Client: My target is a SnoaL-like domain-containing protein from Oscillospiraceae. The site is mostly β-strand, with greasy side chains beside polar and charged ones. How does a binder cover the former while accommodating the latter?

Target sequence: MELGYDSFSSELPEDCLELLFQLGKEKGVDPLASIESEDYFCKLCASYSGPAEGRAAFFQTAIERDFKVMKEAPVWIQGSEWPFYRGKPMMFVGQLDTVVHWDGIASTVSFYVFWDWESGKVQTITQCD

Starting 92-residue minibinder: QSEEKILKIKKEVEKKLAEEDDKDSDVVFDIMEEVLEENDIKISEDEKEKLKDKFKELGENGLPVDVFIMFGLSYLLLSNEVNKEEEEEKKQ

Modelled complex:
């Protein structure tokens, strides 16, 4: 008897990716936003061993548990840049938006502040539209 | 605008804050305002009120000083740039 299987994967399966994209959308979570995000979600996918119909609830629970927000989710103007520290997503603290005029053209600039309470690390992200 | 400017002013705020016995949010805000004025950065009362309202909303959850400083400086420096642009536009 031969057990030929691979119990580890470094890439997101396409069906997991499609589901994660839908589940993360309203919270501003994108499984492909970074190498760190891909790695986190690859491990999440690999950790589920239940029936197929339970997978969405498992992913939703993990996203709600690990992508913490202080009050409201970030509203990205250039796509998600949710930062990670030591393999874990950082907590979203808050966002402030403003308008900047360059050569008479108005652009939205958004500031996002993230925090890792274990290390005390703070990270700011700026997007301009 | 640049992370360098924000981090430079943050260091000046932290230096002054290290001399304070009490580091509550009001003291931190006062020091940020002082350092910005020393750098010829004027803040409208509207901008100060928006920031204070945001931090009242957030600060009741134990927001650490570092997070407060980074959030506040990022917002205030950008708002100052917007106000400069609007003022120059009016003159044209």
């Amino acid at each position: 008897m031969e057990l030929g299987y691979d119990s580890f994967s470094s890439e997101l399966p396409e069906d997991c990716l499609e589901l994660l994209f839908q589940l993360g959308k309203e919270k501003g979570v994108d499984p492909l936003a970074s190498i760190e995000s891909e790695d986190y979600f690859c491990k999440l996918c690999a950790s589920y061993s239940g029936p197929a119909e339970g997978r969405a609830a498992f992913f939703q629970t993990a996203i709600e548990r690990d992508f913490k927000v202080m009050k409201e989710a970030p509203v990205w103007i250039q796509g998600s840049e949710w930062p990670f520290y030591r393999g874990k997503p950082m907590m979203f603290v808050g966002q402030l938006d403003t308008v900047v005029h360059w050569d008479g053209i108005a652009s939205t600039v958004s500031f996002y502040v993230f925090w890792d309470w274990e290390s005390g690390k703070v990270q700011t992200i700026t997007q301009c539209d | 605008q640049s992370e360098e400017k924000i981090l430079k002013i943050k260091k000046e705020v932290e230096k002054k804050l290290a001399e304070e016995d009490d580091k509550d949010s009001d003291v931190v805000f006062d020091i940020m305002e002082e350092v910005l004025e020393e750098n010829d950065i004027k803040i409208s009362e509207d901008e100060k009120e928006k920031l204070k309202d945001k931090f009242k909303e957030l600060g009741e959850n134990g927001l650490p000083v570092d997070v407060f400083i980074m959030f506040g400086l990022s917002y205030l420096l950008l708002s100052n740039e917007v106000n400069k642009e609007e003022e120059e536009e009016k003159k044209q």

Consultant: It starts by laying its fourth helix across the strands, helped by helix 3 and the connecting loop. Every structure and binding outcome here is computed, with nothing measured experimentally.

Client: Could the binder edit S74G boost affinity?

Consultant: Yes, predicted binding rises greatly. Serine in helix 4 rests against target F111, which glycine only grazes. Elsewhere, binder E47 gains a hydrogen bond to target T98, binder K50 bonds to the backbone of target D97, and binder N61 meets target M70. Removing the side chain may let the helices seat better. This mutant becomes the running best.

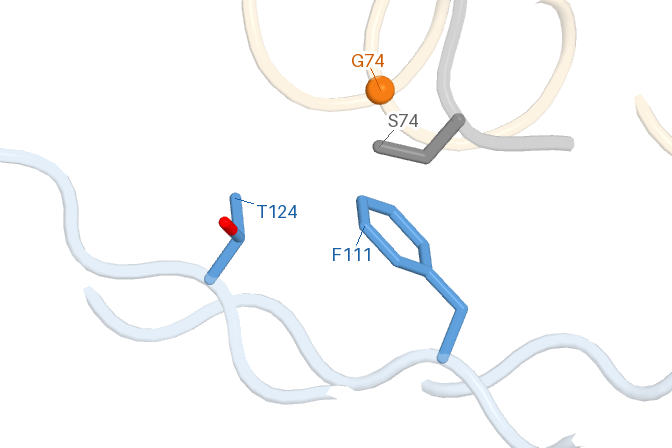
S74G near target F111 and T124, with the old side chain gray, the new orange and target residues blue. Only one of the repeated predictions is pictured each time, with dashes for its possible hydrogen bonds; the text follows the consensus of the predictions, so the two can differ.

Client: Can the V82R mutant out-bind the running best?

Consultant: No, it is predicted to fall far short. Valine in helix 4 lies against target V100, while arginine yields no reliable complex. A long, charged side chain probably suits that greasy contact poorly.

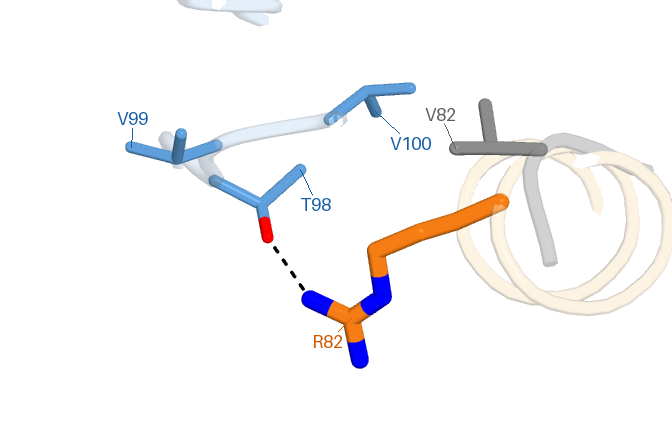
V82R with target T98, V99 and V100.

Client: Would you expect F71L to loosen the hold?

Consultant: Yes, severely, in the prediction. The helix 4 phenylalanine spans target V93, G94, L96, F111 and V113. With leucine, no convincing pose emerges, suggesting that this patch needs the ring's breadth as well as its hydrophobicity.

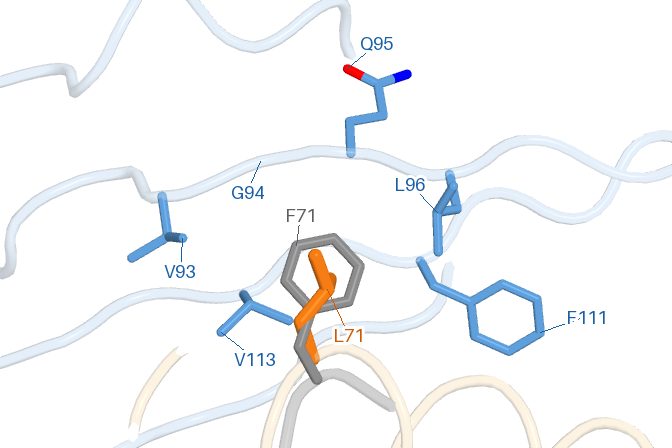
F71L with target V93, G94, Q95, L96, F111 and V113.

Client: Is K54E beneficial, detrimental or neutral?

Consultant: Strongly detrimental to predicted binding. This helix 3 lysine leans on target L96, presumably through its hydrocarbon stem. Glutamate shortens the stem and reverses the charge, and the binder's placement becomes uncertain.

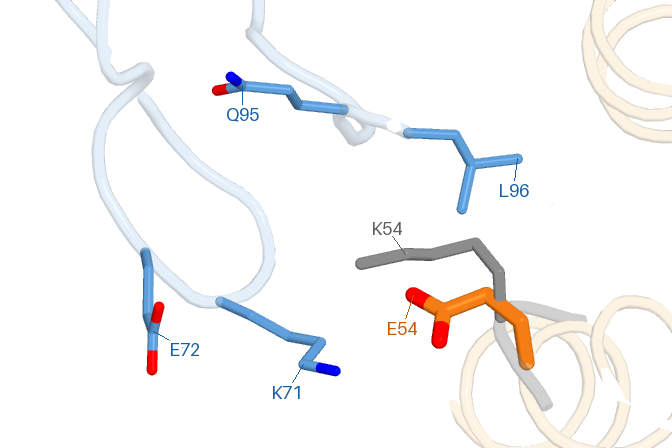
K54E with target K71, E72, Q95 and L96.

Client: With D66M, does the binder become less sticky?

Consultant: Yes, predicted to be far less sticky. Aspartate in helix 4 only brushes target G120 and V122, yet methionine leaves no dependable pose. Such light contacts don't explain the loss.

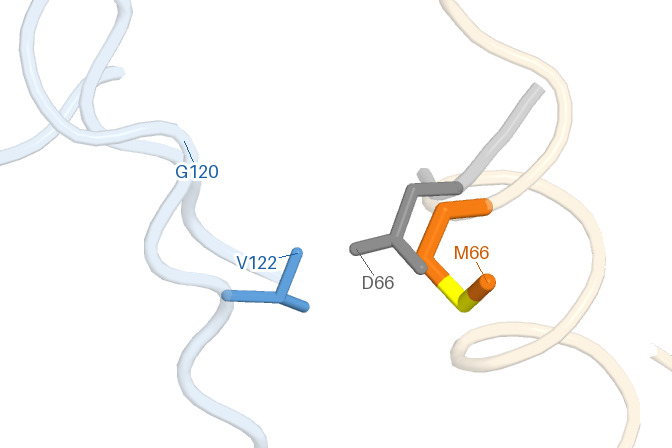
D66M with target G120 and V122.

Client: Could L63W strengthen binding?

Consultant: No, it likely weakens it sharply. The loop leucine nestles against target M70 and W115. Tryptophan gives no credible complex, perhaps because it is too bulky there.

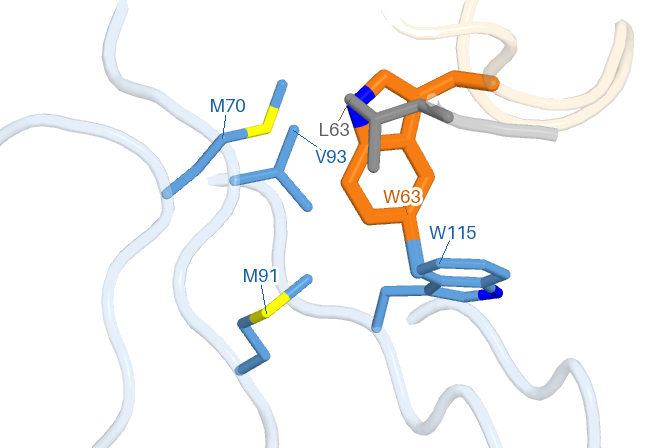
L63W with target M70, M91, V93 and W115.

Client: Can L51I beat the running best?

Consultant: Yes, by prediction it can. Leucine in helix 3 hardly reaches target L96, whereas isoleucine, branching nearer the backbone, packs against it. Binder F71 also picks up target Q95, and binder E86 meets target H101 and hydrogen-bonds to its backbone. Shape seems to matter, since size is unchanged. L51I joins S74G in the running best.

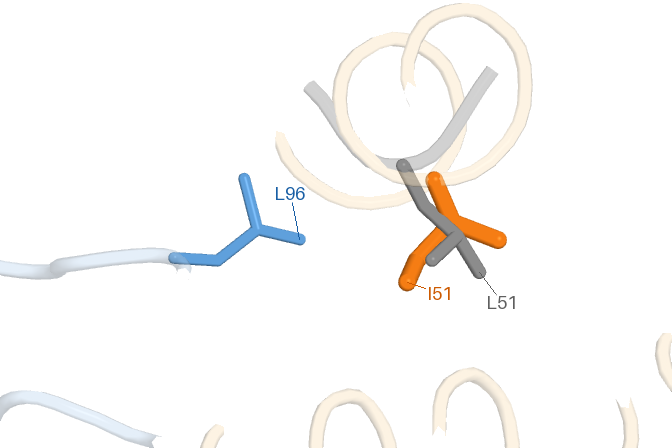
L51I beside target L96.

Client: Would K50E loosen the grip?

Consultant: Yes, the modelled grip loosens greatly. This helix 3 lysine touches target L96 and hydrogen-bonds to the backbone of target D97. The mutant has no trustworthy pose. Glutamate's side chain cannot donate that bond, and the nearby aspartate may repel it.

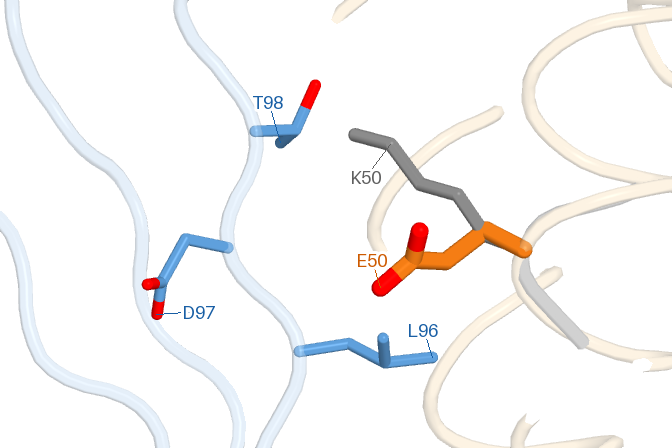
K50E, laid onto the earlier design's pose, with target L96, D97 and T98.

Client: Which label fits L78E?

Consultant: Highly detrimental, as computed. Leucine in helix 4 covers target V109, F111 and T126. With glutamate, the complex is unresolved, plausibly because burying a charge on this largely nonpolar patch is costly.

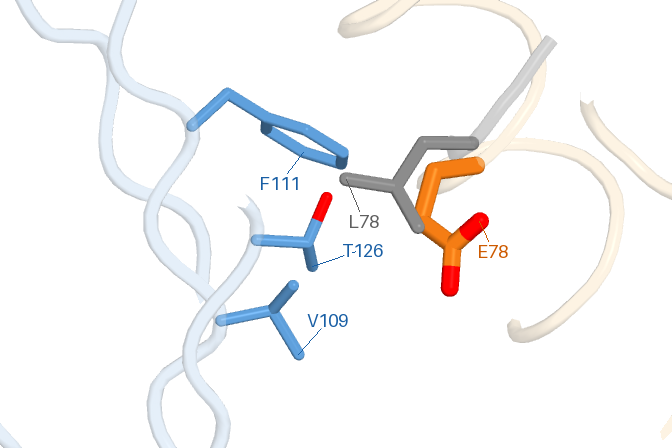
L78E with target V109, F111 and T126.

Client: Does G74D make the binder less sticky?

Consultant: Yes, much less, by prediction. Like glycine, aspartate only skims target F111. Binder F68 gains target V113, W115 and V122, but the hydrogen bonds from binder E47 and K50 disappear, as does binder E57's contact with target K71. As with serine, a side chain here seems to disturb the seating of helix 3.

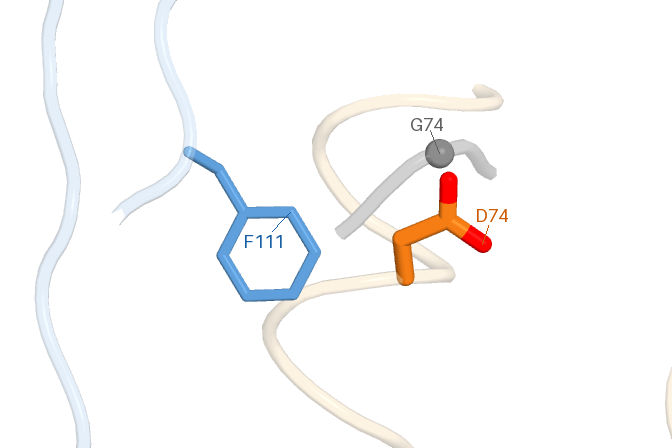
G74D beside target F111.

Client: Could K54L raise affinity?

Consultant: No, predicted affinity drops steeply. Leucine might seem a natural replacement for lysine against target L96, but no clear pose forms. Since glutamate also fares badly, lysine's reach or positive charge may be what counts.

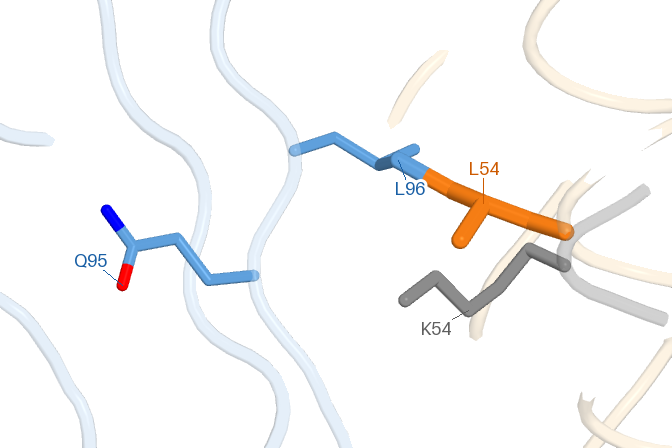
K54L with target Q95 and L96.

Client: Can E86K outdo the running best?

Consultant: No, it is predicted to trail far behind. At this helix 4 position, lysine keeps glutamate's packing and backbone bond with target H101, while trading target V100 for W102. However, binder E47, Y75 and E89 lose hydrogen bonds to target T98, D97 and D103, respectively. The charge reversal may shift the wider interface.

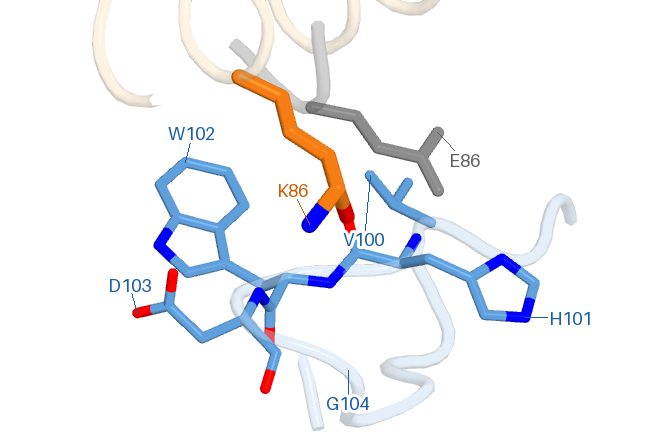
E86K with target V100, H101, W102, D103 and G104.

Client: Would you expect L78M to weaken the hold?

Consultant: No, the predicted hold is about unchanged. Methionine keeps target V109 but gives up F111 and T126. Given glutamate's result, staying hydrophobic seems more important than exact shape. The running best retains leucine.

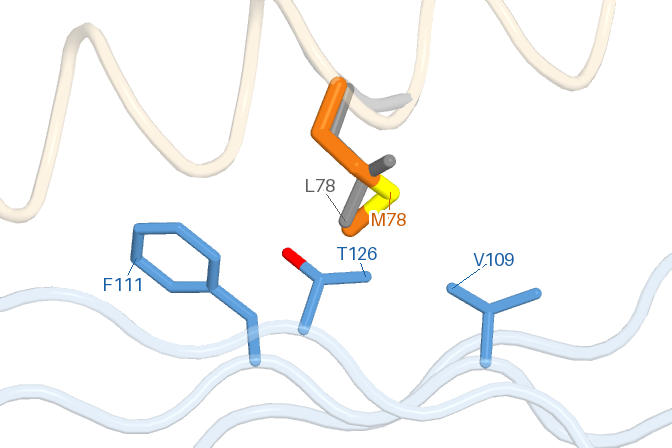
L78M with target V109, F111 and T126.

Client: How would you label D66F?

Consultant: Very detrimental in the prediction. Replacing aspartate's faint contact with target G120 and V122 with phenylalanine leaves the pose in doubt, as methionine does. This position may need something small or polar, though the contacts don't show why.

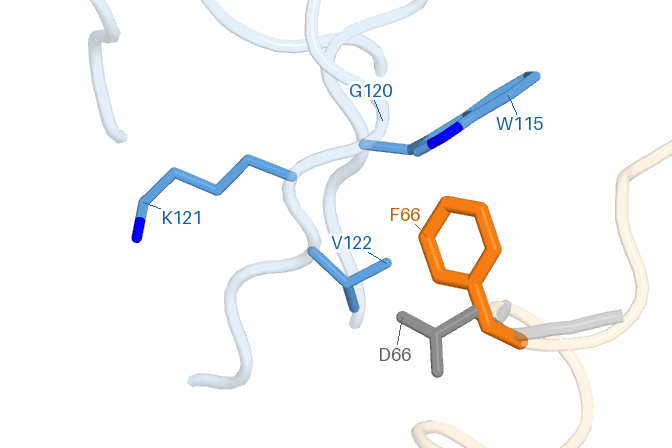
D66F with target W115, G120, K121 and V122.

Client: Is the Y75S mutant less sticky?

Consultant: Yes, its predicted binding is far weaker. The helix 4 tyrosine lies on target L96 and F111 and hydrogen-bonds to the backbone of target D97. Serine gives no settled complex, probably because it keeps a hydroxyl but lacks the ring's surface and reach.

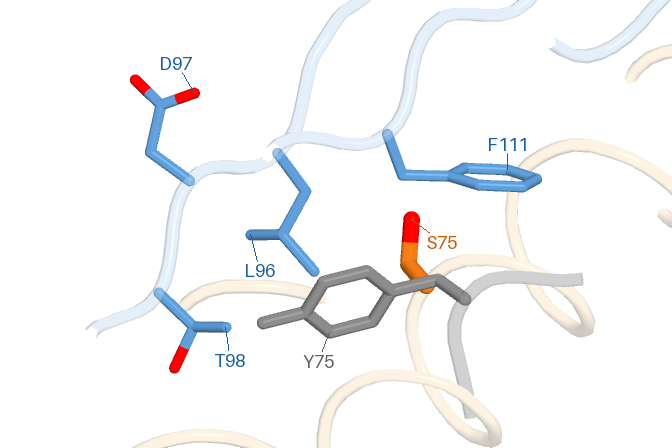
Y75S with target L96, D97, T98 and F111.

Client: Could E57N improve binding?

Consultant: No, it likely reduces it greatly. Glutamate in helix 3 forms a salt bridge with target K71 in a loop. Shorter, neutral asparagine cannot, which may be why no reliable pose appears.

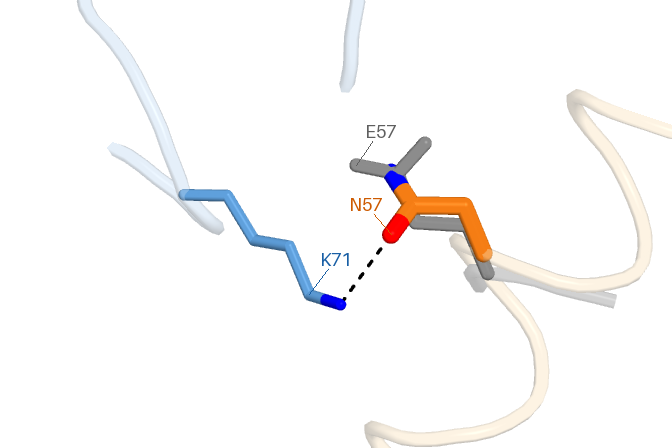
E57N beside target K71.

Client: Can E85A out-bind the running best?

Consultant: Yes, it is predicted to. Both glutamate and alanine barely reach target W102 from helix 4, and binder E89 stops packing against target D103. The contacts don't explain the gain, though alanine favors helices and removes a charge from an acidic stretch. This edit is carried forward.

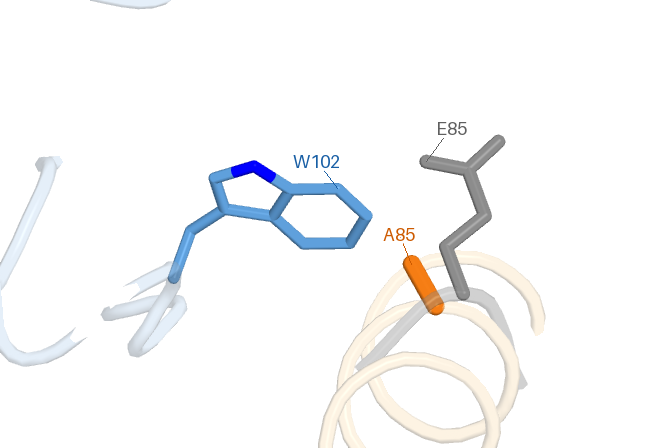
E85A beside target W102.

Client: Which design is best overall?

Consultant: The one combining S74G, L51I and E85A. It has a confidently modelled interface and is predicted to bind far better than the start.

Final sequence: QSEEKILKIKKEVEKKLAEEDDKDSDVVFDIMEEVLEENDIKISEDEKEKIKDKFKELGENGLPVDVFIMFGLGYLLLSNEVNKAEEEEKKQ

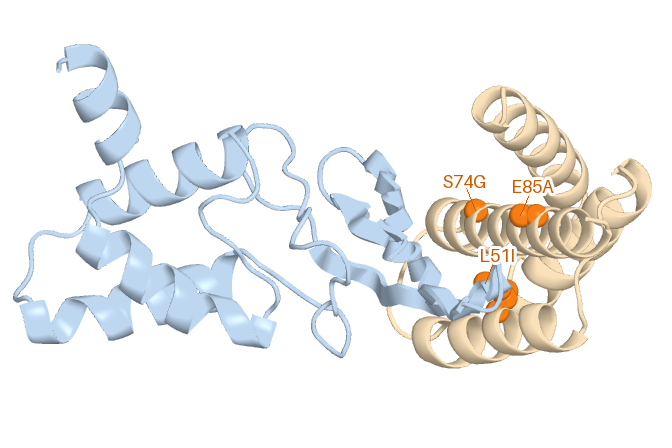
The final complex, with the target pale blue, the binder pale orange and side chains that differ from the start as orange spheres.

Client: So what does this target want from a binder?

Consultant: The predictions favor a hydrophobic center with aromatic rings: binder F71 across the strands, and Y75 over target L96 and F111 while bonding to the target backbone. They favor glycine at binder position 74, isoleucine at 51, leucine or methionine at 78, valine at 82 and leucine at 63.

Around that center, they favor specific charges: binder K50 and K54 along target L96, binder E57 facing target K71, and binder E86 at target H101. Alanine is preferred over glutamate at binder position 85.

On the binder, they argue against charge at 74, 78 or 82, smaller residues in place of the rings, tryptophan at 63, large hydrophobic replacements for D66, and reversing or removing those specific charges.